Student: The target is an RNA-binding S4 domain-containing protein from Sphingomonadales: MRLDLLLVRLRFAKSRTIAQRWIADAHMRCNGQRVTRADRGMTVGDVLTLPIGRGVRVIALESLPERRGPAKEARTHYRELDARPSIAIAGAESRPRMAEHEGRTNQ

The starting binder is a nanobody: QVQLQESGGGLVQPGGSLRLSCAASGFGVYGKMQSWVRQAPGEGREWVSSIEAQWEVNYYADSVKGRFTIARDNVKNTLYLLMDSLKSDDTAVYYCARGKMDEFHWSWGQGTQVTVSS

In silico complex, binder last:
Amino acid sequence: MRLDLLLVRLRFAKSRTIAQRWIADAHMRCNGQRVTRADRGMTVGDVLTLPIGRGVRVIALESLPERRGPAKEARTHYRELDARPSIAIAGAESRPRMAEHEGRTNQ
Amino acid sequence: QVQLQESGGGLVQPGGSLRLSCAASGFGVYGKMQSWVRQAPGEGREWVSSIEAQWEVNYYADSVKGRFTIARDNVKNTLYLLMDSLKSDDTAVYYCARGKMDEFHWSWGQGTQVTVSS
Repeated sequence: MRLDLLLVRLRFAKSRTIAQRWIADAHMRCNGQRVTRADRGMTVGDVLTLPIGRGVRVIALESLPERRGPAKEARTHYRELDARPSIAIAGAESRPRMAEHEGRTNQ
Repeated sequence: QVQLQESGGGLVQPGGSLRLSCAASGFGVYGKMQSWVRQAPGEGREWVSSIEAQWEVNYYADSVKGRFTIARDNVKNTLYLLMDSLKSDDTAVYYCARGKMDEFHWSWGQGTQVTVSS
């Protein structure tokens, strides 16, 4: 399914023209890869990073929508992933020390 | 006990992208720090990124900030590392790990190889 049509059907964009401009801004990612083509083929399991407001939303595509339905229907087609921006309160102190202190061997 | 399985590694050119996945199962899956750590040939392990569910905080090493995104699927118990703008210095085996920040005993996966070369 085309990315621009997907964004409209999932209700992330009001129209394909708006979606196309949003994609062209090159701030959207699919599976980590920056995307700029509105006709990018989307498949189930793809992970989208969407710039919304001052942050990002990361979603996993569960199914391909057949229409732009109500918002409740749209949300059945994707699952929101936990990827909120970090709150850099305790940067170095918040780093795990496991790389230096792990006595672990493979399980 | 928790069991961790990484996947999604591969060979890419500089500037390329990859999505790493870490599937988790078993006891103790919830309420822990979830991390990506990498080890380049002949080097020690380097912390890459962590997500802490109960504090809703994500952390990144300076070397990957802005290029990598950590994300967690709480329904499928899957941790992702969404990598973009890959460089040769990113070549390493990538491990996912789970534990508490102040503990020695972390559960580790078997690792997935990422190779960035032309």

How does it sit?

Tutor: All structures and outcomes here are computed rather than measured. Numbering runs sequentially along each chain, without an antibody scheme. The binder's framework lays Tyr80 and Leu82 against target Val47, while its Asp73 and Asp84 form salt bridges with target Arg79 and Arg29. CDR2 follows the target loop from Asp82 to Ile87, and binder Trp47, Trp106 and Trp108 meet the target stretch from Arg95 to Met98.

Student: Can I order binder mutations Ser35 to Arg and Ser107 to Pro without losing binding?

Tutor: Yes, predicted binding holds steady, so the start remains the current lead. Position 35 leaves target Met98 and the pose shifts. Binder Tyr59 gains target Ile89, but binder Glu56 loses its salt bridge to target Arg84.

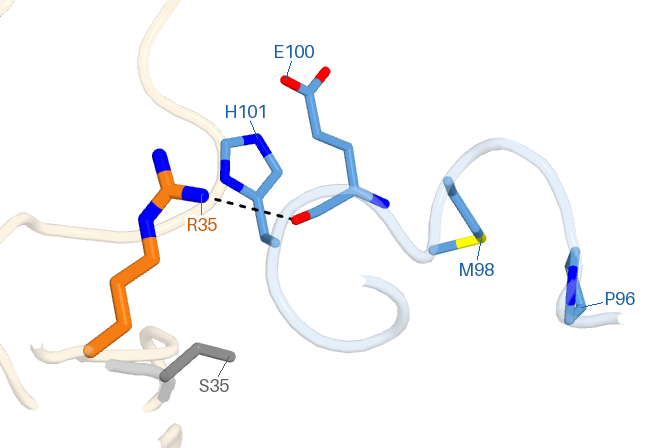
Ser35 to Arg, with the old side chain gray, the new one orange, and target residues including Met98 blue. Each close-up shows one of several predicted models, with close polar atoms joined by dashes; the text follows the consensus of the predictions, so the two can differ.

Student: How do Ser35 to Pro and Ile51 to Arg change affinity?

Tutor: They are predicted to lower it. The original residues touch target Met98 and Asp82 respectively, but the variant cannot be placed reliably. Proline may distort its strand, or arginine may fit poorly.

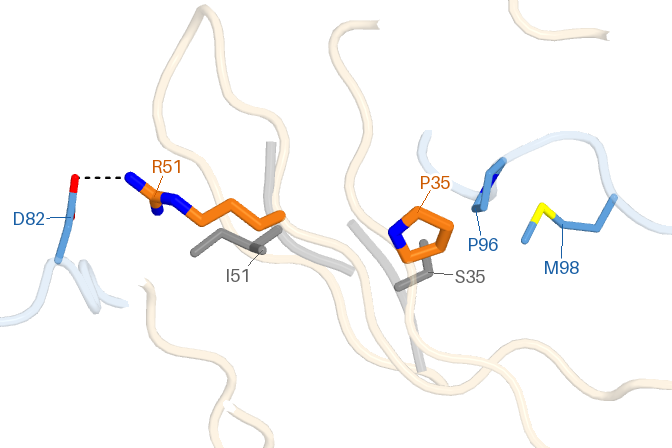
Ser35 to Pro and Ile51 to Arg, with target Asp82 and Met98.

Student: Rank Ser35 to Gly plus Tyr59 to Gln against the current lead.

Tutor: They look equivalent in the model. Gly35 only grazes target Met98, and position 59 trades packing against target Ser94 for a brush with Ala92. New CDR2 contacts with target Arg84 and Ile89 may compensate.

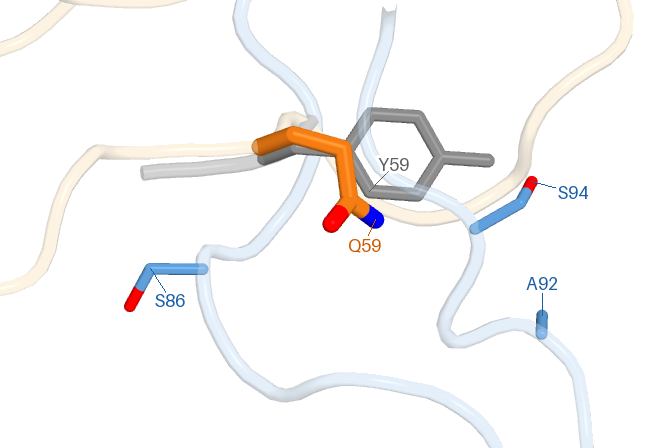
Tyr59 to Gln, with target Ser86, Ala92 and Ser94.

Student: Does Ser35 to Arg with Ile51 to Glu weaken binding?

Tutor: Yes, that is the prediction, and no dependable pose emerges. Since Arg35 is tolerated in the first round, suspicion falls on Glu51, which puts negative charge where isoleucine rests against acidic target Asp82.

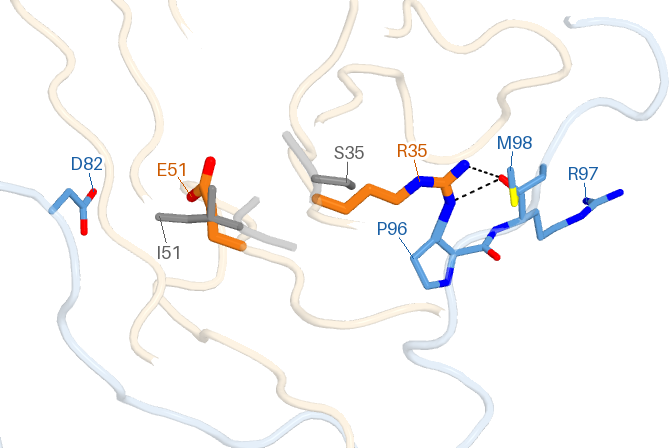
Ser35 to Arg and Ile51 to Glu, with target Asp82 and Met98.

Student: Do Met33 to Glu and Met101 to Tyr raise, lower or preserve binding?

Tutor: They lower predicted binding. Met33 has no stable contact, and Met101 only skims target Glu93, Ser94 and Pro96. With the variant's placement uncertain, contacts don't explain the loss.

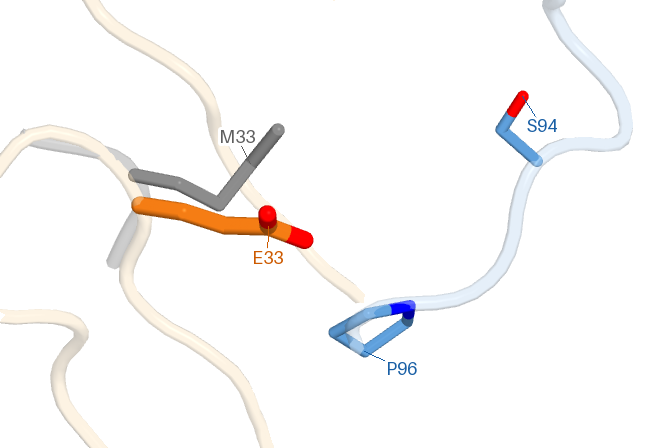
Met33 to Glu, with target Ser94 and Pro96.

Student: Is Asn58 to Ser with Phe104 to Glu worse than the current lead?

Tutor: No, modelled binding is comparable. Like asparagine, Ser58 hydrogen-bonds to target Arg84 and Ser86, now pairing backbone with backbone. Position 104 exchanges packing against target His101 for a salt bridge to Arg97.

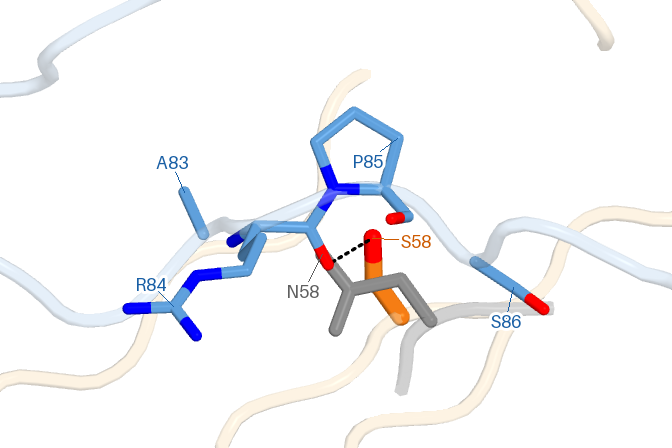
Asn58 to Ser, with target Ala83 through Ser86.

Student: Can I order Glu56 to Gly and Asn58 to Thr without losing binding?

Tutor: Yes, binding is expected to improve, and this becomes the current lead. Position 56 gives up its salt bridge to target Arg84, but both new residues bond to that arginine backbone to backbone. Thr58 also packs against target Ala83, and binder Asn74 gains a hydrogen bond to target Asp82. Glycine's flexibility may help the chains pair.

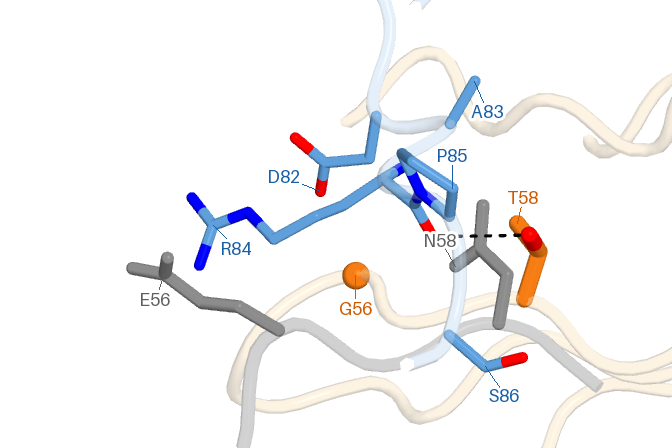
Glu56 to Gly and Asn58 to Thr, with target Asp82 through Ser86.

Student: How do Ile51 to Tyr and His105 to Met change affinity?

Tutor: Predicted affinity falls sharply, with no trustworthy pose. His105 merely brushes target His101, whereas Ile51 packs against target Asp82, so a bulky ring at 51 is a plausible but unproven cause.

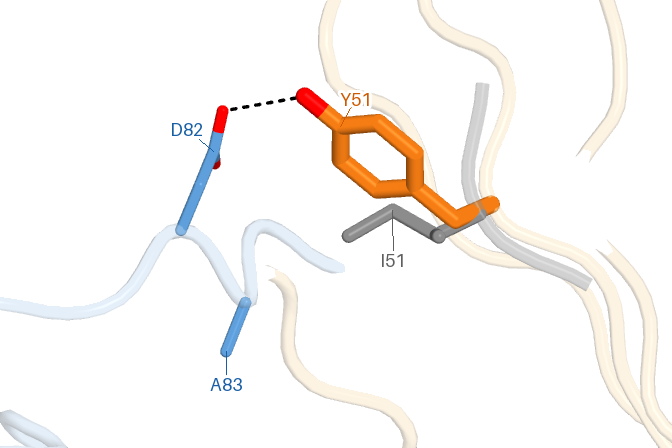
Ile51 to Tyr, with target Asp82 and Ala83.

Student: Which binds more strongly, the current lead or Thr58 to Ser with Phe104 to Glu?

Tutor: Neither, by prediction. Ser58 loses target Ala83 but keeps the bonds to Arg84, while Glu104 leaves target His101 and only grazes Glu100. The earlier Ser58 and Glu104 variant, which retains Glu56, merely matches the start, suggesting that Gly56 drives the current lead's gain.

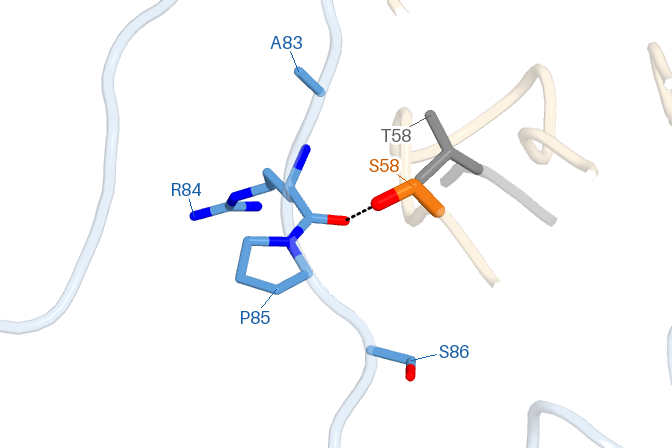
Thr58 to Ser, with target Ala83 through Ser86.

Student: Do Met33 to Tyr and Ala53 to Leu weaken binding?

Tutor: No, they strengthen modelled binding, and both join the current lead. Tyr33 rests on target Pro96, as Met33 does by this stage, and Leu53 just reaches target Asp82, which alanine does not. Aromatic rings often suit proline, but either mutation could be responsible.

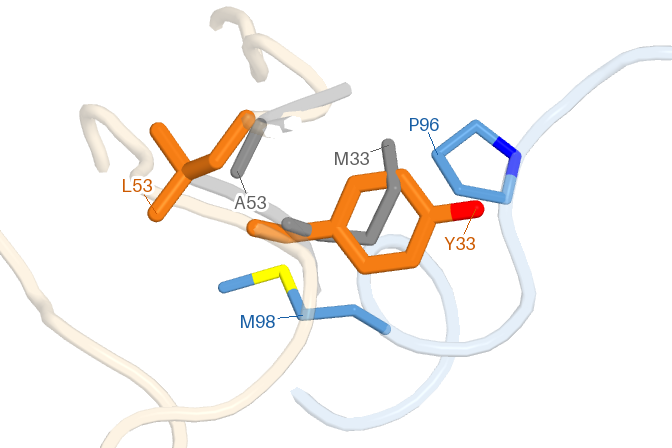
Met33 to Tyr and Ala53 to Leu, with target Pro96 and Met98.

Student: Do Tyr59 to Phe and Ser107 to Thr raise, lower or preserve binding?

Tutor: They preserve it in the model. Phe59 keeps target Ser86 and Pro96 while losing Ser94 and Arg95, so the hydroxyl seems dispensable. Position 107 loses only a faint touch on target Asn106.

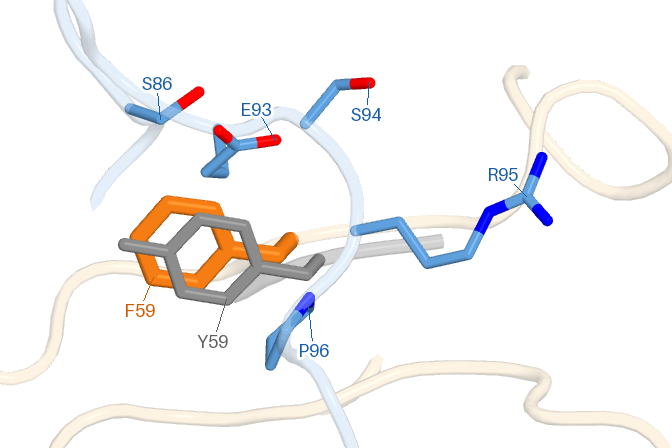
Tyr59 to Phe, with target Ser86 and Glu93 through Pro96.

Student: Is Tyr33 to Gly with Glu103 to Asp worse than the current lead?

Tutor: Yes, it is predicted to bind worse. Glycine gives up the ring's packing against target Pro96 and scarcely reaches Met98, which may explain the drop. Position 103 only moves a glancing contact from target Arg97 to His101.

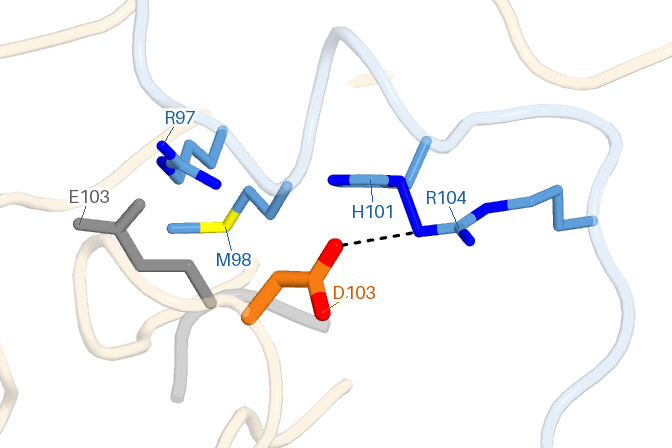
Glu103 to Asp, with target Arg97 and His101.

Student: Can I order Val57 to Ser and Thr58 to Lys without losing binding?

Tutor: No, expected binding drops steeply, and the pose is unresolved. In the current lead, Val57 meets target Ser86, and Thr58 fits against target Ala83 and Arg84. A long, positive lysine may crowd that loop or repel the arginine, though losing valine could also matter.

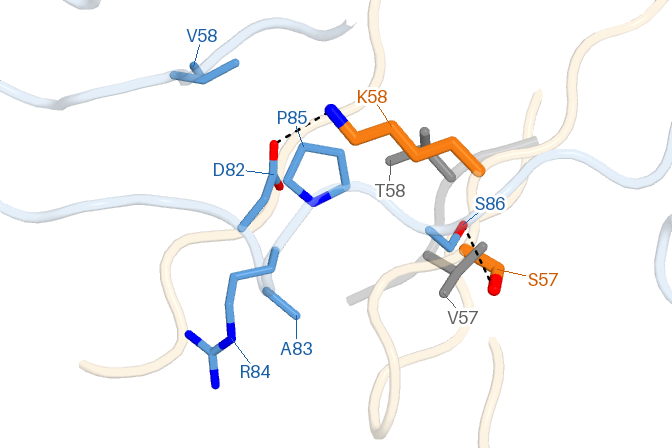
Val57 to Ser and Thr58 to Lys, with target Asp82 through Ser86.

Student: How do Glu103 to Leu and His105 to Leu change affinity?

Tutor: Computed affinity is about unchanged. Position 103 still skims target Arg97, now with Ala99, and 105 brushes target Gly103 instead of Asn106. Neither leucine seems to find much surface to bury.

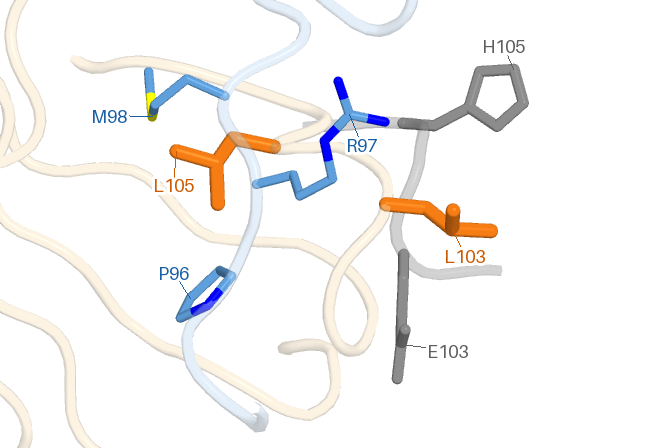
Glu103 to Leu and His105 to Leu, with target Pro96 through Met98 and the old binder overlaid on the new pose.

Student: Rank Tyr33 to Met plus Leu53 to Asn against the current lead.

Tutor: The current lead is predicted to bind more strongly. Position 33 loses target Pro96, and 53 its light touch on target Asp82. Binder Arg72 gains a salt bridge to that aspartate, apparently too little to compensate.

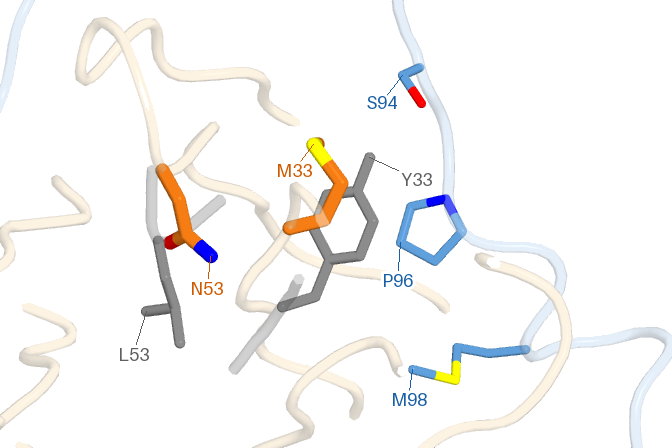
Tyr33 to Met and Leu53 to Asn, with target Pro96 and Met98.

Student: Do Tyr33 to Arg and Phe104 to His weaken binding?

Tutor: No, predicted binding strengthens, making this the current lead. The contacts don't explain why: Arg33 only grazes target Pro96 and Arg97, replacing tyrosine's firmer packing, and His104 loses phenylalanine's contact with target His101.

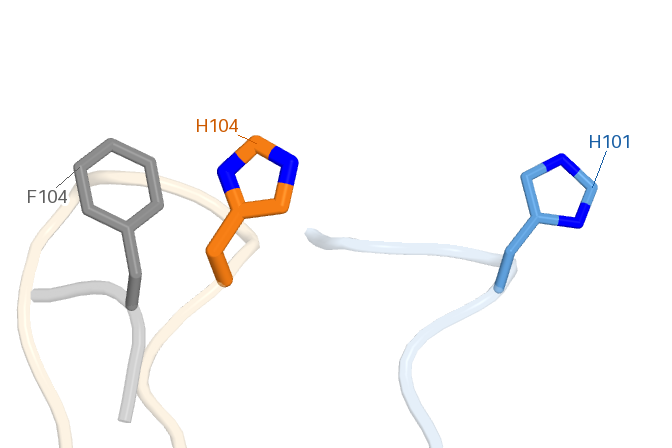
Phe104 to His, with target His101.

Student: Do Ser35 to Glu and Thr58 to Leu raise, lower or preserve binding?

Tutor: They greatly lower modelled binding. The pose shifts, with position 35 brushing target His101 instead of Met98. Leu58 packs against target Ala83 and Arg84, but binder positions 55, 56 and 58 all lose their hydrogen bonds to that arginine. Leucine, larger and lacking a hydroxyl, may disrupt the pairing, though Glu35 could contribute.

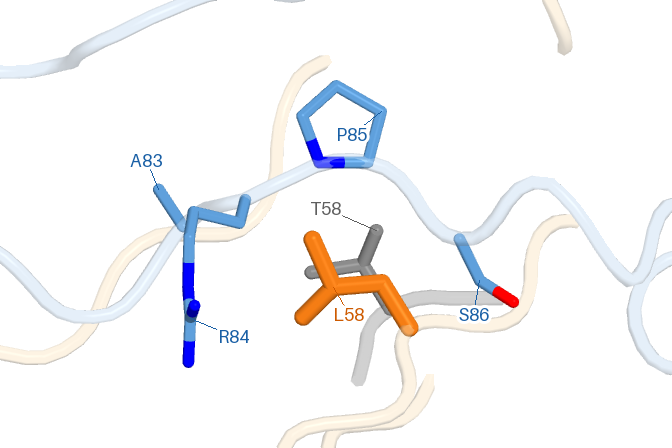
Thr58 to Leu, with target Ala83 through Ser86.

Student: Is Tyr30 to Ser with Val57 to Asn worse than the current lead?

Tutor: No, the predictions are comparable. Position 30 has no lasting contact either way, and 57 swaps packing against target Ser86 for a light touch on Arg84. That tolerance points toward Lys58 as the trouble in the earlier round with Ser57.

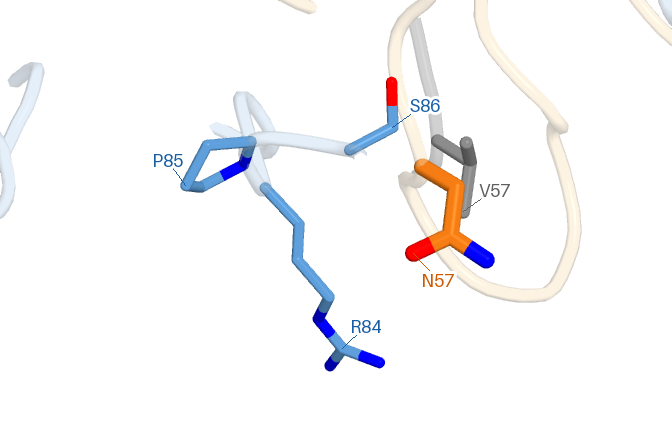
Val57 to Asn, with target Arg84 through Ser86.

Student: Can I order Tyr30 to Gly and Tyr59 to Phe without losing binding?

Tutor: Yes, binding is expected to hold, and the current lead stays. Position 30 remains off the interface, while Phe59 keeps target Ser86 and Ser94 but loses Pro96. Again the hydroxyl looks optional.

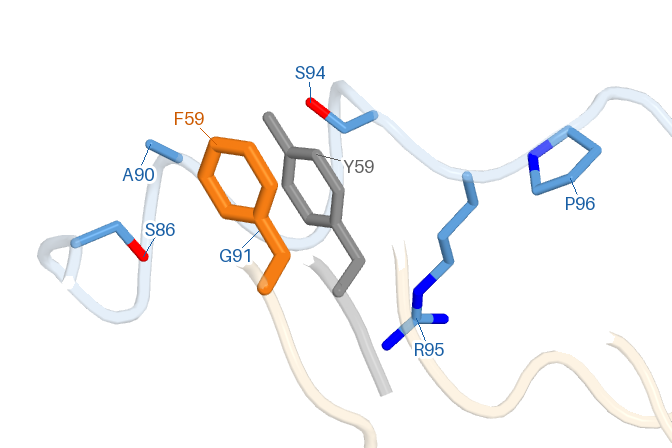
Tyr59 to Phe, with target Ser86, Ser94 and Pro96.

Student: Which design comes out best?

Tutor: The one carrying Arg33, Leu53, Gly56, Thr58 and His104. It is predicted to bind far better than the start, with moderate confidence in its interface: QVQLQESGGGLVQPGGSLRLSCAASGFGVYGKRQSWVRQAPGEGREWVSSIELQWGVTYYADSVKGRFTIARDNVKNTLYLLMDSLKSDDTAVYYCARGKMDEHHWSWGQGTQVTVSS

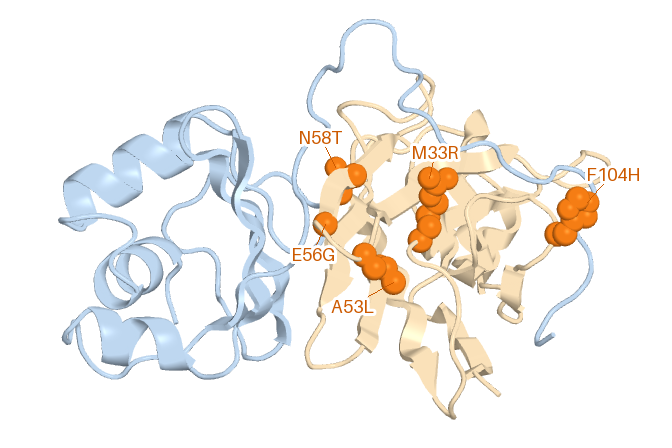
The final complex, with the target pale blue, the binder pale orange and side chains that differ from the start as orange spheres.

Student: What does this target want from a binder?

Tutor: The predictions favor a CDR2 that pairs with the backbone around target Arg84, using glycine at 56 and a small hydroxyl side chain, threonine or serine, at 58. They favor keeping binder Ile51 against target Asp82. Variants with lysine or leucine at 58, or arginine, glutamate or tyrosine at 51, all fare worse, though each carries a second mutation.

At binder position 33, tyrosine and arginine appear in improved pairs, glycine and glutamate in poorer ones. Positions 30, 59 and 107 look tolerant.

The best model also keeps hydrophobic binder Tyr80 and Leu82 on target Val47, acidic binder Asp73 and Asp84 against target Arg79 and Arg29, and binder Trp47 and Trp106 on target Pro96 and Met98. No round varies these, so preserving them is the cautious choice.